The starting design was a 63-residue minibinder set against the small ribosomal subunit protein bS6 from an Omnitrophica bacterium. Its first strand paired with a strand of the target, and its second helix lay across the face of the target's sheet.

Target sequence: MKKYEAMFIVKPDMGKDELKKTEDSIGETITKNKGKVEKCEQWGRRRLAYPIKRYMDGEYYLYEFEIEPGSISSITSSYKLNENILRVLVIAREG

Starting design: SRYLRIIQLDSDGNVHSFKVYLKEDGSESEEEIIEKVKKKLESIFGIDEEQMKQVLTSVLQNL

Every structure and outcome here came from computational prediction rather than measurement, and real binding may differ.

Binder R5, I7 and L9 made backbone hydrogen bonds with target A92, V90 and V88, while the helix covered target M7, W43 and I91. Each round changed binder residues in the baseline, the best design up to then, and the contact partners named belong to the target.

Round one combined Y3N, I7V, I44A and Q51L. On the first strand, Y3 had touched target E94 and I7 had touched I72; loop residue I44 had hydrogen-bonded to R87, and helix residue Q51 had met W43, R46 and Y60. Predicted binding was about the same, so the baseline stayed. V7 kept its contacts, A44 let go, and L51 traded R46 for M7, so gains and losses may have cancelled.

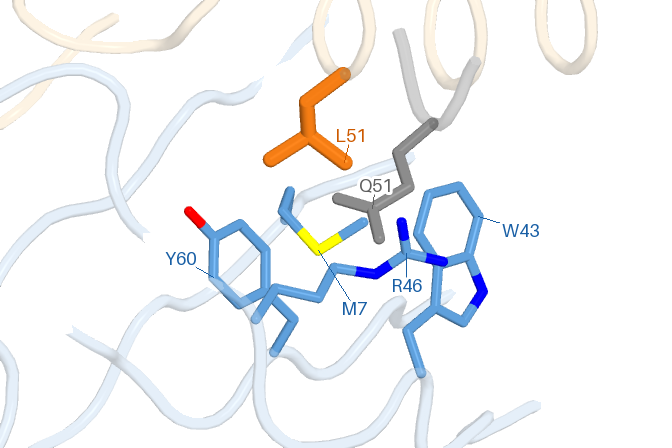
Q51L beside target M7, W43, R46 and Y60, with the old side chain gray, the new orange and the target blue. Each close-up shows one of several predicted models, with close polar atoms joined by dashes; the text follows the consensus of the predictions, so the two can differ.

Round two paired Y3N with Q8L, where the strand's glutamine had only grazed target R87, V88 and L89. This design was predicted to bind more tightly and became the baseline. L8 settled against L89, N3 made a backbone bond with E94, and binder K19 gained a salt bridge to E94. Leucine against leucine plausibly helped, though it was never tested alone.

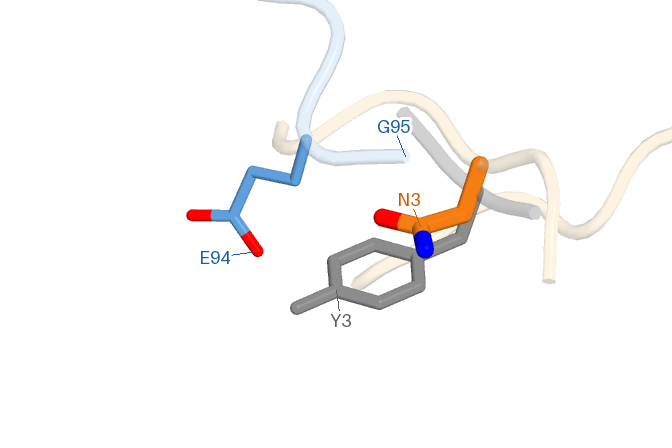
Y3N with target E94 and G95.

In round three came G46S and Q51E. The loop glycine had brushed target Y50, and Q51 had rested on Y60. The result was a predicted gain, and both were kept. S46 now leaned on Y50, while E51 added M7 and a salt bridge to R87. An acid probably suited a site flanked by arginine, but the two substitutions shared the credit.

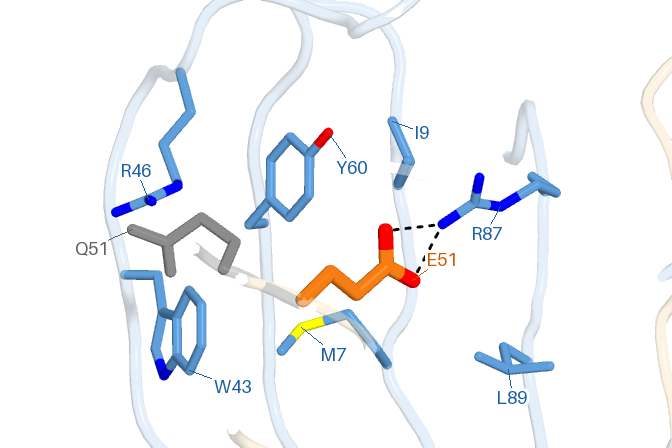
Q51E among target M7, R46, Y60 and R87.

Round four tried I6M and L9W on the first strand. I6 had lain against target I91, and L9 among Y79, K80 and V88. The predicted loss was large, and the pair was dropped. No reliable pose emerged, so crowding by the bulky tryptophan was only a guess.

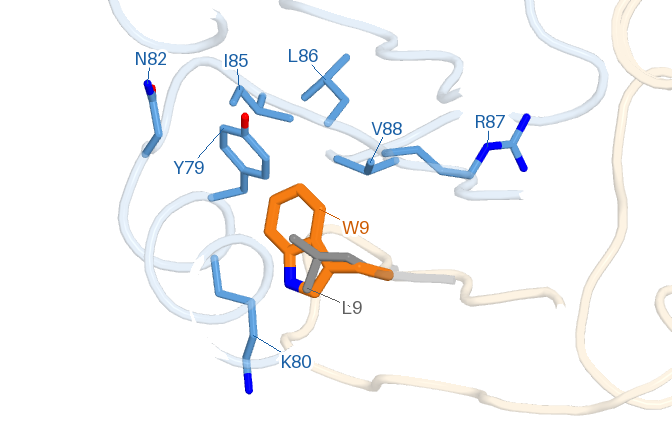
L9W near target Y79, K80 and V88.

Round five introduced N3H and L63E, near opposite ends of the chain, where N3 had bonded to target E94 and L63 had touched R93. Predicted binding hardly moved, and neither was kept. H3 still held E94 and E63 made a salt bridge with R93, but binder S11 lost its bond to K53. A charge pair in so exposed a spot may have been worth little.

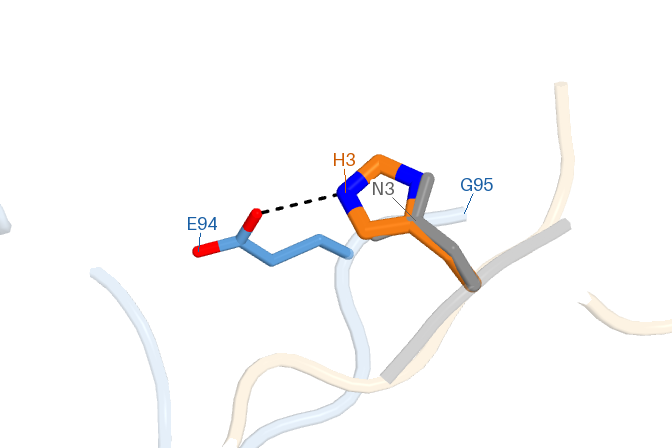
N3H beside target E94 and G95.

Round six made M52Q and L56T in the second helix. M52 had skimmed target L89 and I91, and L56 had pressed on I91. The variant was predicted to bind more weakly and was set aside. Neither polar replacement held a steady contact, the pose shifted, and binder I6 lost I91 too. This hydrophobic patch seemed to need nonpolar cover.

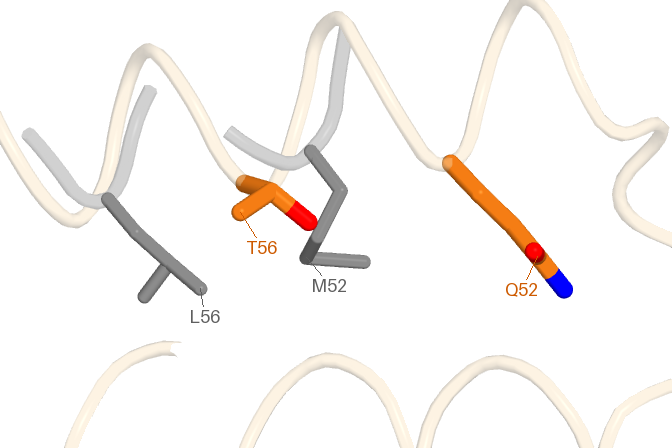
M52Q and L56T, with the old binder laid onto the new pose and no target residue near enough to draw.

Round seven took L4F and E51D. Strand residue L4 had touched target R93, while E51 had reached M7, Y60 and R87. A predicted loss left the baseline in place. F4 moved onto I91, displacing binder I6 perhaps, and D51 paired with R46 instead of its former partners. Aspartate kept the charge but may have lacked the reach.

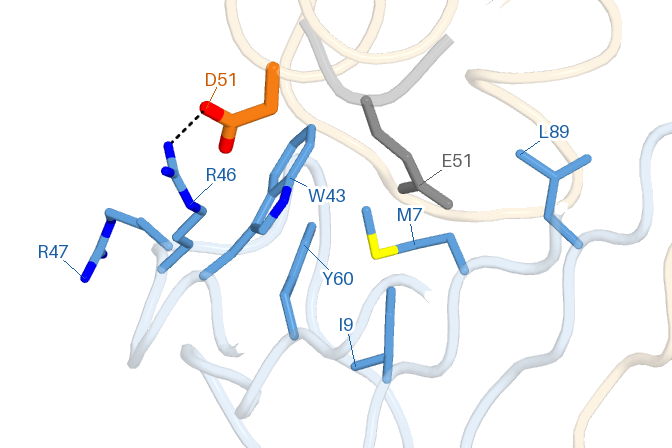
E51D with target M7, R46 and Y60.

Round eight brought V55Q and L63W. In the helix, V55 had sat on target E5, M7 and I91; L63 had sat on R93. The pair was predicted to bind better and was carried forward. Q55 hydrogen-bonded to the backbone of E5 and L89 while touching M7, L62 and I91. W63 added a backbone bond to R93, and binder D48 paired with R46. Glutamine's polar tip had found partners, which probably made its burial tolerable.

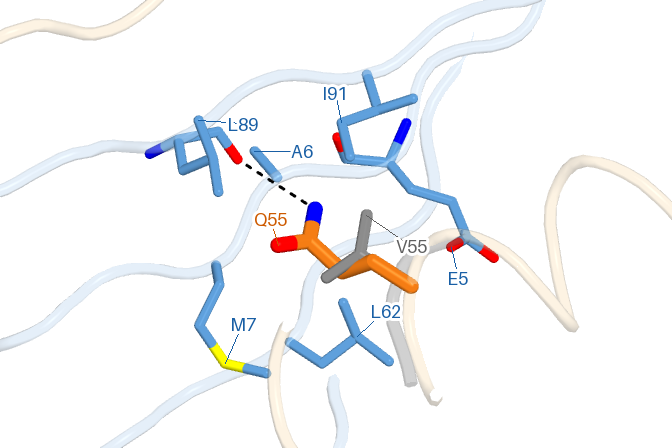
V55Q among target E5, M7, L62, L89 and I91.

Round nine tested V37A and I47V. V37, in the first helix, had no lasting target contact, and loop residue I47 had only brushed target A49, R87 and L89. No real change was predicted, so the baseline stood. A37 stayed clear and V47 just grazed A49; apparently there had been little to lose.

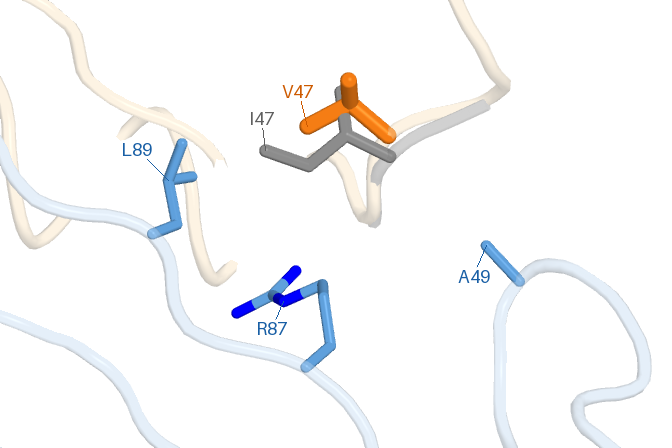
I47V near target A49, R87 and L89.

Round ten restored two starting residues with N3Y and Q55V. N3 had held target E94, and Q55 had bonded to the backbone of E5 and L89. This version was predicted to bind worse and was not adopted. Y3 reached E94 and G95, but V55 touched only M7 and I91, and binder K19 lost its salt bridge. Those missing polar links may have been the cost.

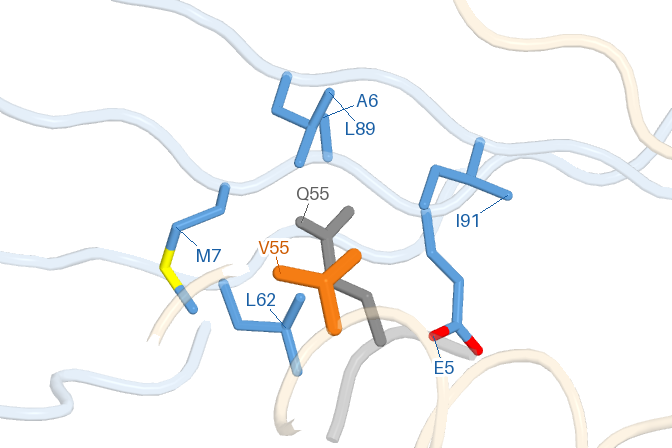
Q55V among target E5, M7, L62, L89 and I91.

Round eleven repeated N3Y and Q55V, adding S58N and W63Q. Helix residue S58 had hydrogen-bonded to target E5, and W63 had engaged R93. Together the four gave a predicted gain and formed the new baseline. N58 both bonded to and packed against E5, Q63 bonded to the backbone of K3 and R93, and Y3 paired with the backbone of E94 and G95. Since the first two substitutions had lost on their own, the added pair turned the result, perhaps because their amides secured the helix's end.

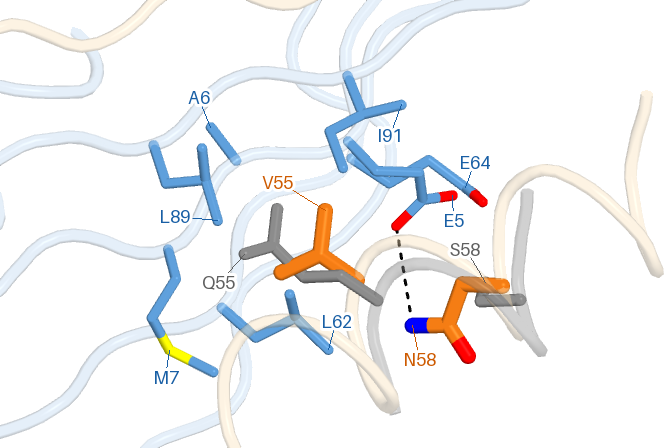
Q55V and S58N near target E5, M7, L89 and I91.

Round twelve made just one substitution, F45P, in the loop before the second helix, where phenylalanine had touched target Y50 and R87. The design was predicted to bind more tightly, and proline stayed. P45 kept only Y50, while binder G13 regained a bond to K80 and E51 reached W43. The local contacts did not explain the gain; proline may have stiffened the loop in a useful shape.

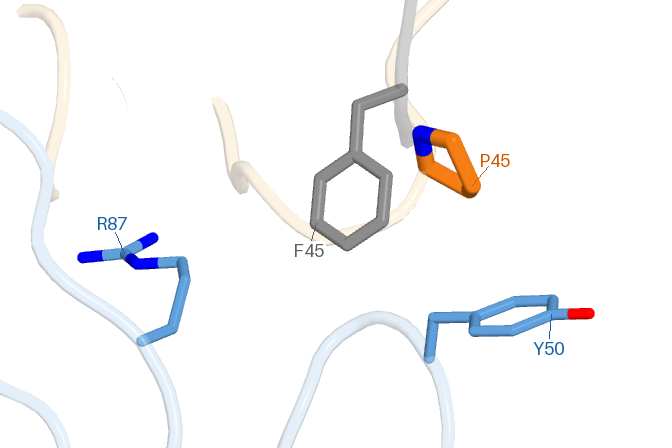
F45P beside target Y50 and R87.

Round thirteen combined G13E, D48I, Q54L and N58M. G13, on the second strand, had bonded to target K80, and loop residue D48 had grazed R46, A49 and Y60. In the helix, Q54 had touched W43 and N58 had bonded to E5. The set was predicted to bind far more weakly and was discarded. All four new side chains found contacts, but M58 gave up the hydrogen bond to E5, and binder P45 and I47 left Y50 and L89. The extra bulk may have unseated the loop.

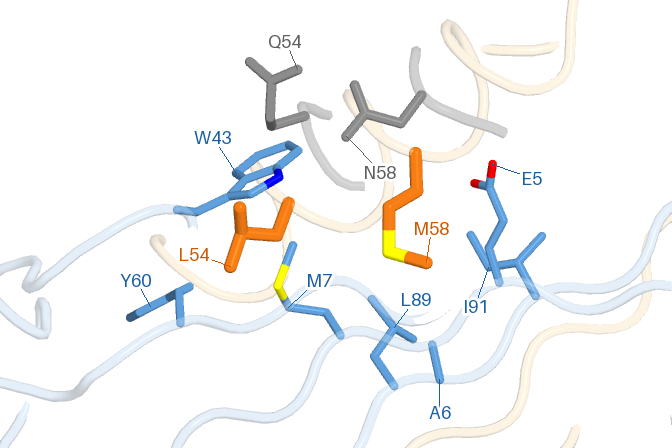
N58M and Q54L near target E5, M7 and W43, with the old binder laid onto the new pose.

Round fourteen tried S46M and Q63L. S46 had made a backbone bond to target R87, and Q63 had bonded to K3 and R93. A large predicted loss ruled the pair out. M46 kept its bond and took over Y50 from binder P45, I47 lost L89, and L63 no longer held the target. Both the loop and the tail had plausibly loosened.

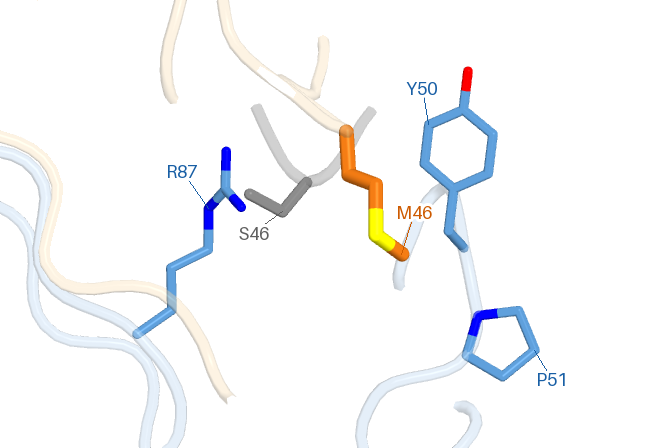
S46M with target Y50, P51 and R87.

Round fifteen made Y3T, R5F, E51Y and Q63W. Y3 had held target E94 and G95, R5 and E51 had formed salt bridges with E94 and R87, and Q63 had held K3 and R93. The variant was predicted to bind far worse, and the baseline remained. Its pose was too uncertain to read, although removing two salt bridges at once was a reasonable suspect.

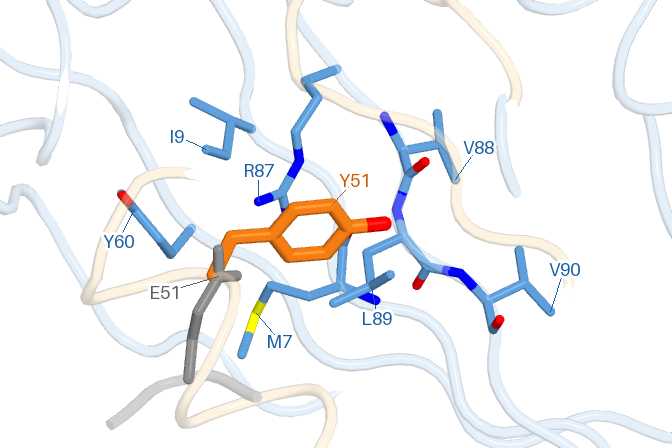
E51Y near target M7, Y60 and R87, with the variant laid onto the earlier design's pose.

Round sixteen paired L9A with Q63E. L9 had nestled among target Y79, K80 and V88, and Q63 had bonded to the backbone of K3 and R93. The predicted loss was again large, and neither was kept. A9 retained only its backbone bond to V88, and E63 merely touched R93. Alanine probably left a gap, and glutamate lacked glutamine's hydrogen-bond donor.

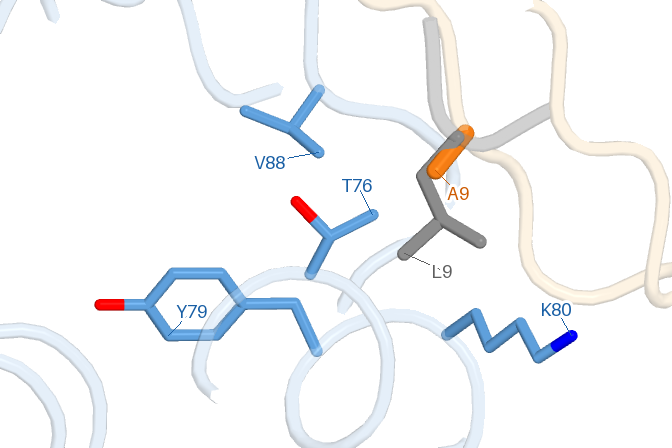
L9A with target T76, Y79, K80 and V88.

The best design was therefore the one from round twelve, carrying Q8L, F45P, G46S, Q51E, S58N and L63Q. It had a confidently modelled interface and was predicted to bind far more tightly than the start.

Final design: SRYLRIILLDSDGNVHSFKVYLKEDGSESEEEIIEKVKKKLESIPSIDEEEMKQVLTNVLQNQ

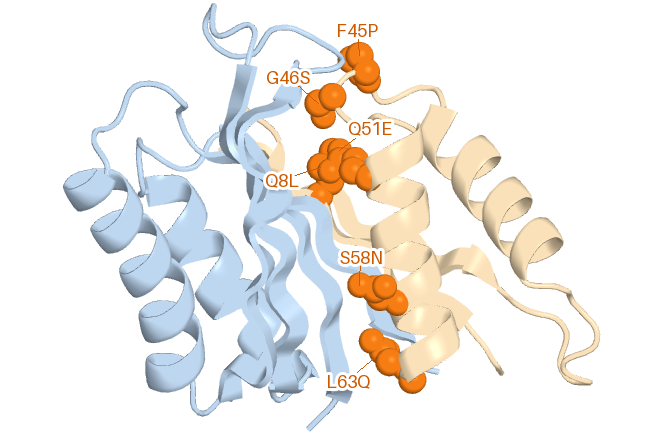
The final complex, with the target pale blue, the binder pale orange and side chains that differ from the start as orange spheres.

So what did this target want? The predictions favored a binder strand paired with the target's backbone from V88 to G95, with medium-sized nonpolar side chains at binder positions 6 to 9 and at 56, covering target I72, V88, L89 and I91. Position 55 could take valine or a hydrogen-bonded glutamine, depending on its neighbors. Around that core they favored binder R5 against target E94, a glutamate at 51 reaching R87, amides at 58 and 63 for E5 and the K3 and R93 backbone, and proline at 45 against Y50, followed by a small serine.

They disfavored designs that enlarged or shrank binder L9, made 52 and 56 polar, shortened E51, or replaced the amides at 58 and 63 with nonpolar groups. Only the proline was tested alone, so the other preferences remained inferences from substitutions made together.